The target was a helix-turn-helix domain-containing protein from Varibaculum cambriense: MTPAQFRVYRQALGLSNRVCADELHVNLRSVQLWQKPDATIPPFAAAWLSKKWDIMLKRIETALDVSDLDTVGTPVKLTLSRTTSQLDASGLKDLSPVEAAAMAGILAASCQLAGRDVAIEYAQE

The starting design was an 84-residue minibinder: SSDRRRFMRMLVDLARKKLKENGIVPTLFAKAVVISYVKDYIEENKEDPVIKKFLENPEDEEAFEEIRELMEKVMDEVIKLIKQ

Predicted complex (target, then binder):
């Protein structure tokens, strides 16, 4: 994994440098330095981010499969949680609100490429 | 294939039911998360007699009912994991 790939993948997943540092148990400065052009990404950090990326790919693929079984001729409805409490109620405790929004964006793009219209709405309280 | 689509529809229906029973709104992504875990379970347990029988004979009604019962138990465990 290159420094550029690390930056692109973490940003696409909605992961701030601080969240990466906290989950990897390293200093924020270390994560920032890994993304410089001449840096080397440590294998443990590369493995961690690659696993998150693969989990995302599997979830998006599965969501597309599920959407094909929902009512044809209606937009794919995506519900965006705004708060940690709403994420807990939706069973998405492993994602922050920013990460959930990133997933919704990837899913929306994927649905549209598959020929489905998409409607995105905030979760109701 | 029609057998694969039938199996996937069964998983979607089970996931919706199990999420609702546990007070979780069965959004597209919540169902996808549950089913993604189930797919991992199947891949990791291909030698399980129920899974093996279904994968070899997906049209067999007995094999389908047996794997449906197994998937229901697996989803119960997956939802416990998600709620932690």
């Amino acid at each position: 994994m290159t420094p550029a790939q690390f930056r692109v993948y973490r940003q696409a997943l909605g992961l701030s440098n601080r969240v990466c540092a906290d989950e990897l148990h390293v200093n924020l400065r270390s994560v920032q330095l890994w993304q410089k052009p001449d840096a080397t990404i440590p294998p443990f950090a590369a493995a961690w981010l690659s696993k998150k990326w693969d989990i995302m790919l599997k979830r998006i693929e599965t969501a597309l499969d599920v959407s094909d079984l929902d009512t044809v001729g209606t937009p794919v409805k995506l519900t965006l949680s705004r708060t940690t409490s709403q994420l807990d109620a939706s069973g998405l405790k492993d994602l922050s609100p920013v990460e959930a929004a990133a997933m919704a964006g990837i899913l929306a793009a994927s649905c549209q490429l598959a020929g489905r219209d998409v409607a995105i709405e905030y979760a109701q309280e | 294939s029609s057998d694969r689509r039938r199996f996937m529809r069964m998983l979607v229906d089970l996931a919706r039911k199990k999420l609702k029973e546990n007070g979780i709104v069965p959004t597209l992504f919540a169902k996808a998360v549950v089913i993604s875990y189930v797919k991992d379970y199947i891949e990791e347990n291909k030698e399980d007699p129920v899974i093996k029988k279904f994968l070899e004979n997906p049209e067999d009604e007995e094999a389908f009912e047996e794997i449906r019962e197994l998937m229901e138990k697996v989803m119960d465990e997956v939802i416990k994991l998600i709620k932690q």

The site comprised a target helix bearing Lys58, Arg59, Thr62, Ala63, Asp65, Val66 and Leu69, and a neighbouring, largely nonpolar patch around target Leu92 and Met103, bordered by a strand carrying Thr79. Binder helix 2 lay across both, while helix 1 covered target Val66 and Leu69. All structures and binding effects described here were computed, and none was measured. Each mutant was compared with the incumbent, the best design up to that point. Residues belong to the binder unless assigned to the target.

Predicted binding after Met8 to Ile and Ser36 to Met was much weaker. Ile8 still rested on target Leu69. Met36 lay against target Lys58 and Arg59, but Val33 lost target Arg59 and Lys39 lost its hydrogen bond to target Thr62, suggesting that the long methionine disturbed its neighbours.

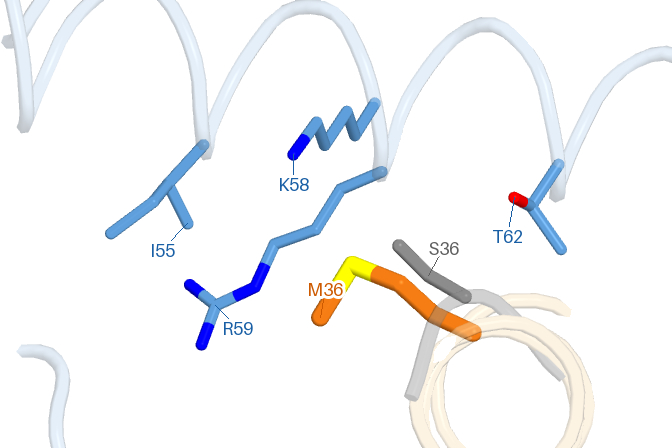
Ser36 to Met beside target Ile55, Lys58, Arg59 and Thr62, with the old side chain gray, the new one orange and target residues blue. Only one of the repeated predictions is pictured each time, with dashes for its possible hydrogen bonds; only those that persist from model to model count as bonds in the text.

Modelled engagement of the target by the Phe29 to Tyr, Ala32 to Lys mutant waned sharply. The complex could not be modelled reliably, leaving the new contacts unknown. Ala32 had sat against target Thr62 and Ala63, where a long, charged side chain may not fit.

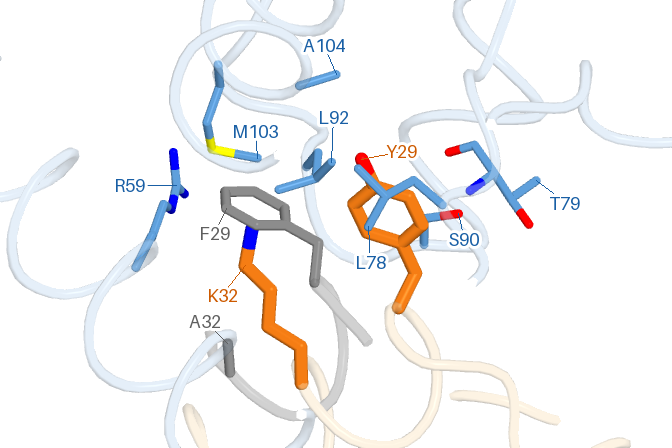
Phe29 to Tyr and Ala32 to Lys, with target Arg59, Leu92 and Met103.

Following Arg9 to Ser, Arg16 to Tyr, Lys31 to Arg and Tyr37 to Thr, the binder was predicted to bind about as strongly as before. Position 31 lost its salt bridge to target Asp70, position 9 most of its contact with target Leu69, and Lys39 its hydrogen bond. Closer packing of Ser36 against target Arg59 and Thr62 may have compensated. The starting design was retained.

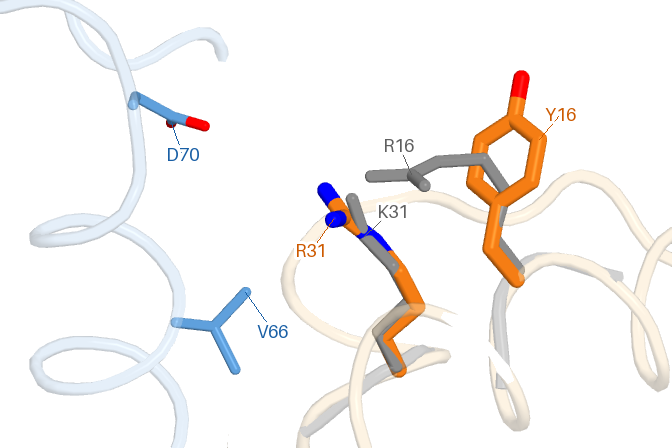
Lys31 to Arg and Arg16 to Tyr, with target Val66 and Asp70.

With Val12 to Ile and Leu28 to Met in place, the binder was predicted to fall far short of the incumbent. Ile12 added target Leu69, and Met28 exchanged target Ser67 for Leu107. These seemingly suitable nonpolar contacts did not explain the loss.

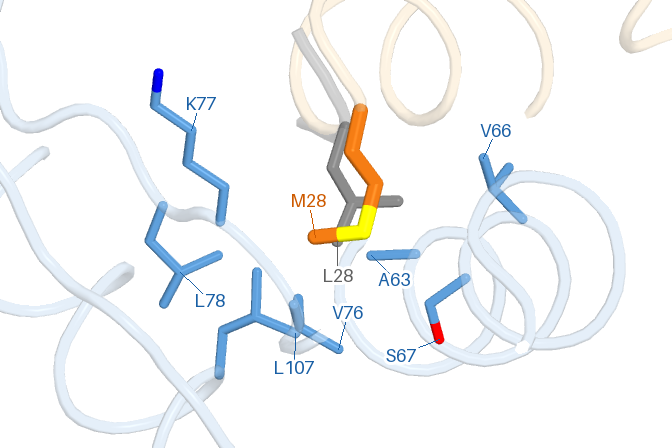
Leu28 to Met, with target Ala63, Val66, Ser67 and Leu107.

Val12 to Leu and Leu28 to Val strongly disfavored computed binding. No reliable placement of the binder emerged. Both original residues had touched target Val66, so the fit around it may depend on shape as well as hydrophobicity.

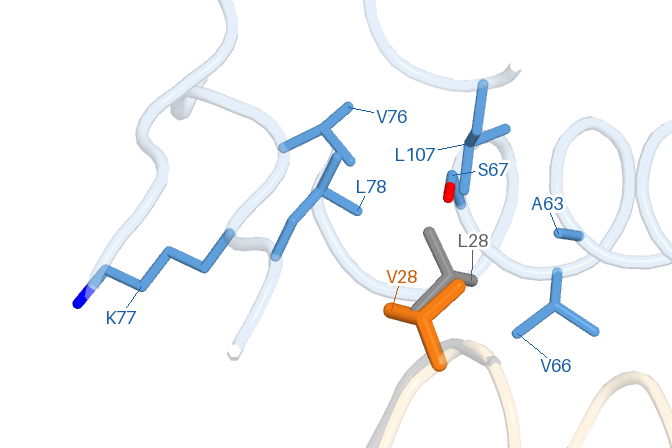
Leu28 to Val, with target Ala63, Val66 and Ser67.

Binding after Met8 to Tyr and Thr27 to Gln was predicted to be weaker. Gln27 only grazed the target. Tyr8 reached target Asp65 as well as Leu69, while Lys39 lost its salt bridge to the former and Arg9 its contact with the latter, perhaps displaced by the ring.

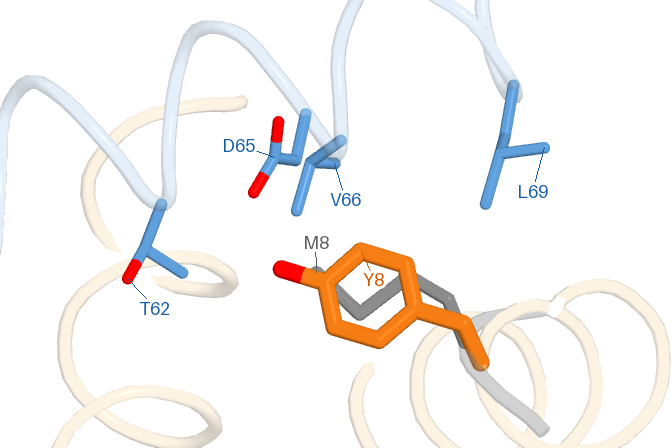
Met8 to Tyr, with target Asp65 and Leu69.

Predicted engagement by the Lys31 to Tyr, Ser36 to Thr mutant intensified. Tyr31 stayed on target Val66 without the salt bridge to target Asp70. Where serine had made only glancing contact, Thr36 hydrogen-bonded to target Thr62 and lay against target Lys58 and Arg59. Threonine keeps the hydroxyl and adds a methyl group, which plausibly suited the aliphatic stems of those basic residues. Arg5 also gained a salt bridge to target Asp68. This mutant became the incumbent.

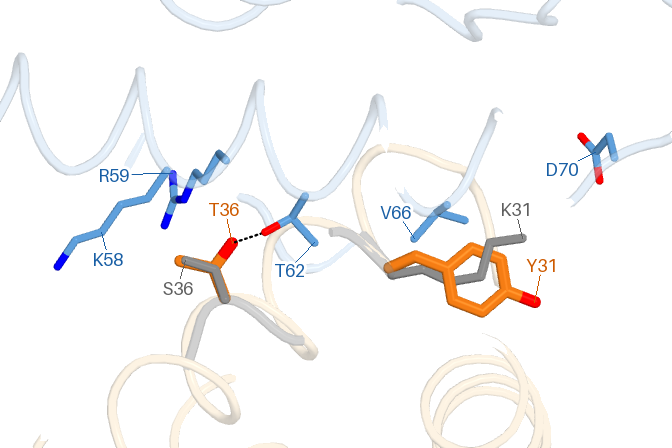
Ser36 to Thr and Lys31 to Tyr, with target Lys58, Arg59, Thr62, Val66 and Asp70.

Following Arg5 to Lys and Ile35 to Met, the binder was expected to bind far more weakly. Met35 still met target Thr62, but Lys5 lost both the salt bridge to target Asp68 and the hydrogen bond to its backbone. Arginine's broad guanidinium group may be better able to make both at once.

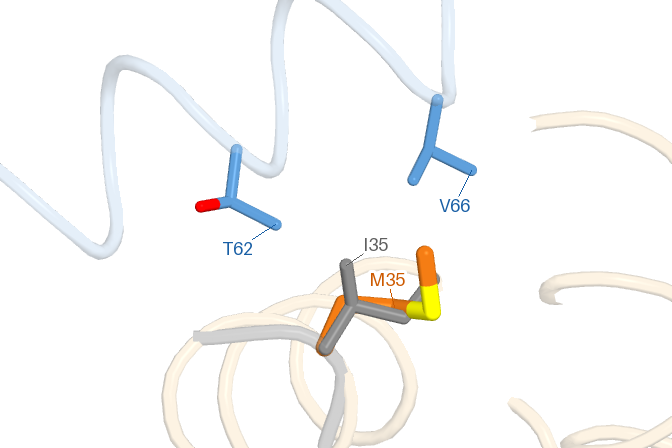
Ile35 to Met, with target Thr62 and Val66.

With Arg4 to His, Ile24 to Leu, Phe29 to Glu and Ala30 to Gly in place, the binder was predicted to outbind the incumbent. Glu29 covered less of the nonpolar patch but kept target Leu92 and Met103 and hydrogen-bonded to the backbone of target Thr79, a residue that Thr27 now also contacted. Leu24 shifted from target Ser90 to Ala89, Gly30 made little contact, and His4 gave up a salt bridge to target Asp65. No single mutation could be credited, and all four were carried forward.

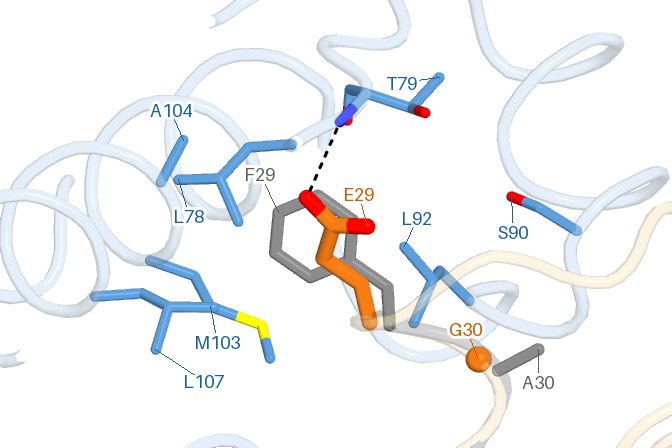
Phe29 to Glu and Ala30 to Gly, with target Thr79, Ser90, Leu92 and Met103.

Glu29 to Met together with Lys73 to Ile favored modelled binding. Met29 relinquished the backbone hydrogen bond and nestled among target Leu92, Ala100, Met103 and Ala104, which probably suited a flexible, uncharged chain better than a carboxylate. Position 73 had no stable target contact before or after, although an indirect effect was not excluded. Both mutations were kept.

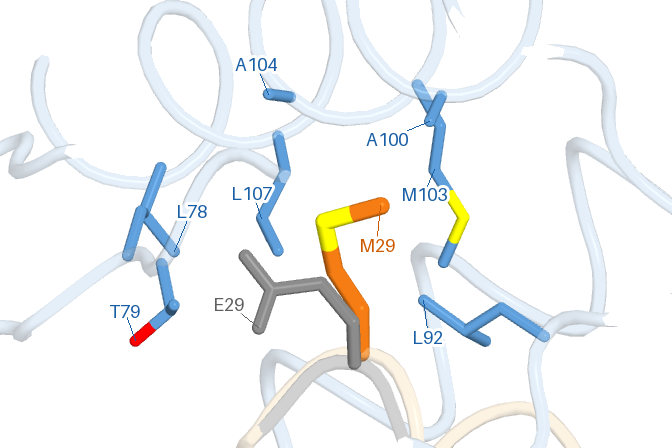
Glu29 to Met, with target Thr79, Leu92, Ala100, Met103 and Ala104.

Computed binding after Arg5 to Gln, Val25 to Tyr, Met29 to Phe and Ile35 to Leu was much weaker. Gln5 lost the bonds to target Asp68, and Leu35 drew back from target Thr62. Phe29 traded target Ala100 for Leu107, while Tyr25 preserved the main-chain hydrogen bond to target Ala89. Changes at positions 5 and 35 had again coincided with a large decline, and their effects remained inseparable.

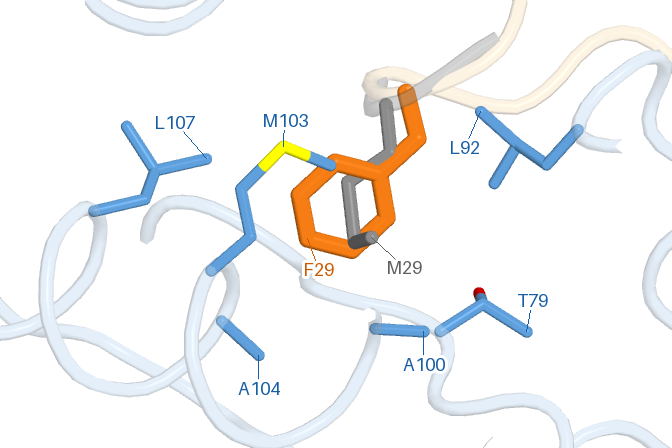
Met29 to Phe, with target Leu92, Ala100, Met103 and Leu107.

Engagement by the mutant combining Leu24 to Val, Gly30 to Asp, Val33 to Ile and Thr36 to Ser was predicted to wane. Ser36 kept the hydrogen bond to target Thr62 but lost target Lys58 and Arg59, consistent with a role for threonine's methyl group. Val24, Asp30 and Ile33 reached target Gly91, Leu92 and Asp94, respectively, but Met29 lost part of its patch and Val25 its main-chain bond.

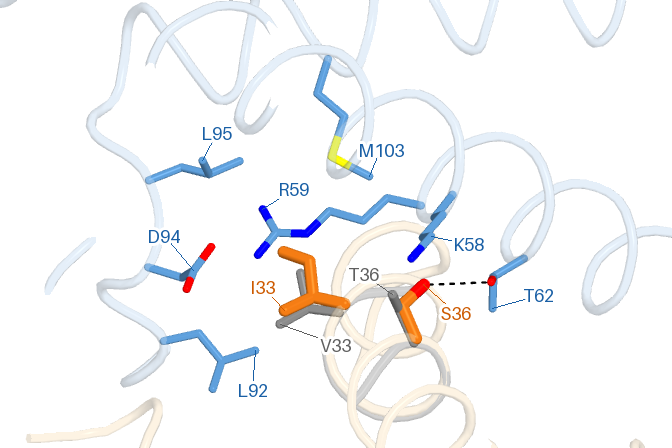
Val33 to Ile and Thr36 to Ser, with target Lys58, Arg59, Thr62 and Asp94.

Following His4 to Asn and Ile35 to Ser, the binder was predicted to bind more weakly. Position 4 merely brushed target Asp65 in either form, so the likelier cause was that the small serine lost isoleucine's packing against target Thr62.

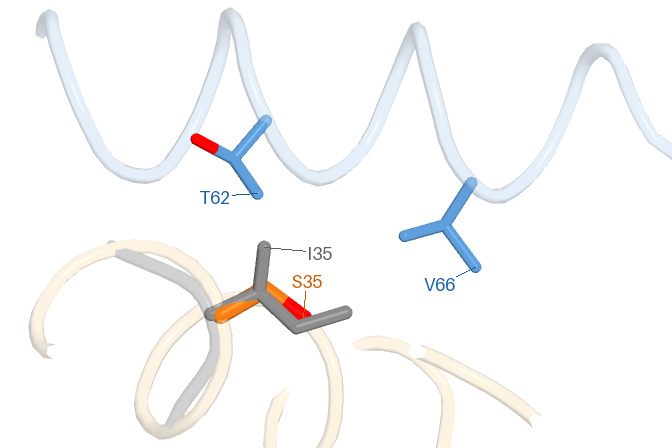
Ile35 to Ser, with target Thr62 and Val66.

With His4 to Lys, Met8 to Ile, Val12 to Ala and Met29 to Gln in place, predicted binding roughly matched that of the incumbent, which was retained. Lys4 formed a salt bridge with target Asp65, Ile8 added target Val66, and Ala12 largely withdrew. Gln29 exchanged target Ala100 and Ala104 for a hydrogen bond to the backbone of target Thr79. Gains and losses may have cancelled.

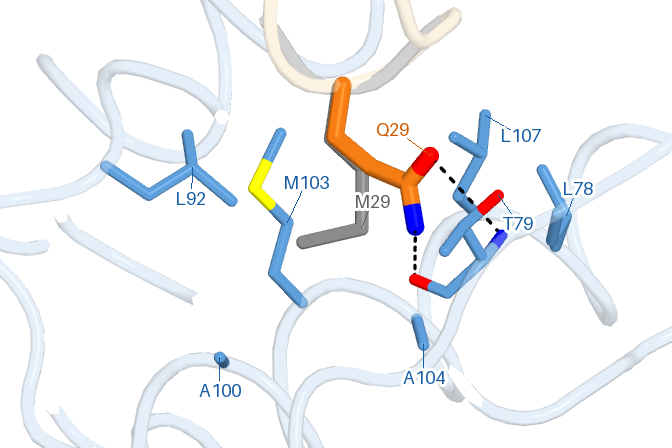
Met29 to Gln, with target Thr79, Leu92 and Met103.

Thr27 to Ser and Lys83 to Gln had an essentially neutral influence on modelled binding and were not adopted. Ser27 lost contact with target Thr79, suggesting that this contact mattered little, and position 83 still only skimmed target Lys93.

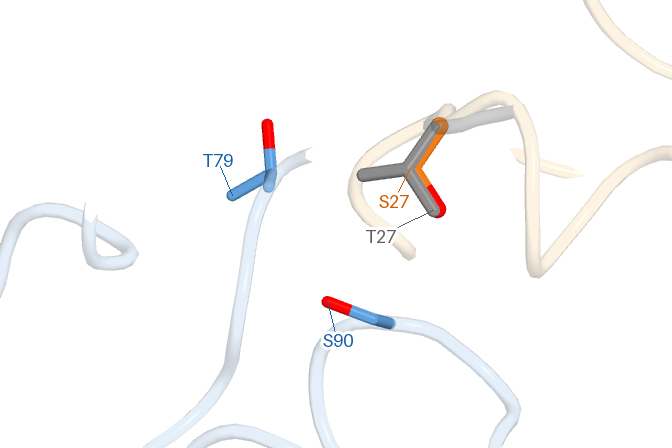
Thr27 to Ser, with target Thr79 and Ser90.

Predicted binding after Val12 to Ala and Lys17 to Arg was about the same, and the incumbent stood. Ala12 scarcely reached target Val66 and Leu69, and neither residue at position 17 made a lasting contact. Valine's packing therefore seemed dispensable.

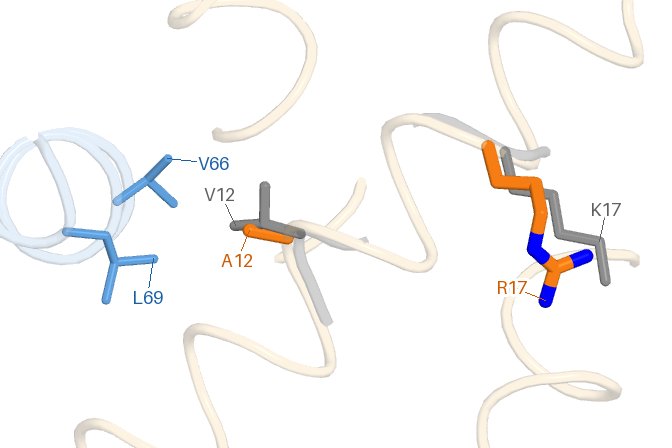
Val12 to Ala and Lys17 to Arg, with target Val66 and Leu69.

Computed engagement by the Met29 to Leu, Lys39 to His mutant waned. Leu29 kept target Leu92 and Met103 but lost target Ala100 and Ala104. His39 made neither the hydrogen bond to target Thr62 nor the salt bridge to target Asp65. Shorter reach at either position could have contributed.

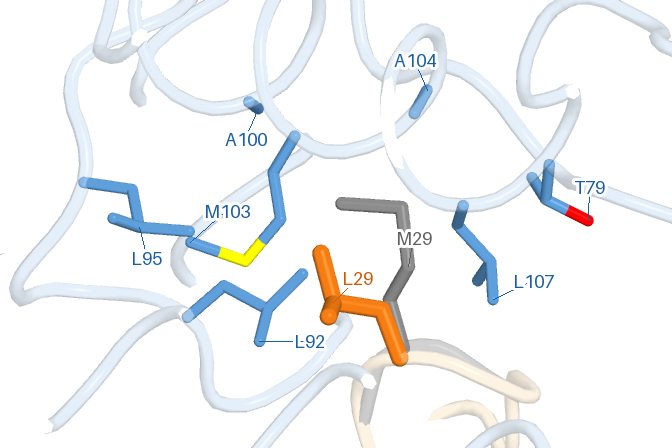
Met29 to Leu, with target Leu92, Ala100, Met103 and Ala104.

The best design overall carried Arg4 to His, Ile24 to Leu, Phe29 to Met, Ala30 to Gly, Lys31 to Tyr, Ser36 to Thr and Lys73 to Ile. Its interface was modelled with confidence, and its predicted binding was far better than that of the starting design.

Its sequence was: SSDHRRFMRMLVDLARKKLKENGLVPTLMGYAVVITYVKDYIEENKEDPVIKKFLENPEDEEAFEEIRELMEIVMDEVIKLIKQ

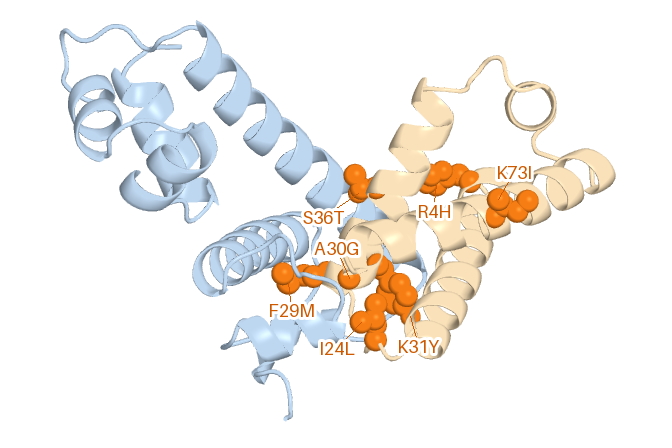
The final complex, with the target pale blue, the binder pale orange and side chains that differ from the start as orange spheres.

Because mutations were always combined, preferences at single positions remained inferences. The predictions favored an interface carried by helix 2, with methionine at position 29 spanning the patch around target Leu92 and Met103, although glutamine was tolerated in one combination. Along the target helix they favored Leu28, Tyr31, a small Ala32 and a branched Ile35, with Thr36 supplying both packing and a hydrogen bond to target Thr62. Long, charged side chains flanked this core, Arg5 pairing with target Asp68 and Lys39 with target Asp65, while positions 12 and 27 tolerated smaller residues. The predictions argued against an aromatic ring at position 8, added bulk at 12 or 32, methionine or serine at 36, aromatic residues or leucine at 29, and replacement of Arg5, Leu28, Ile35 or Lys39.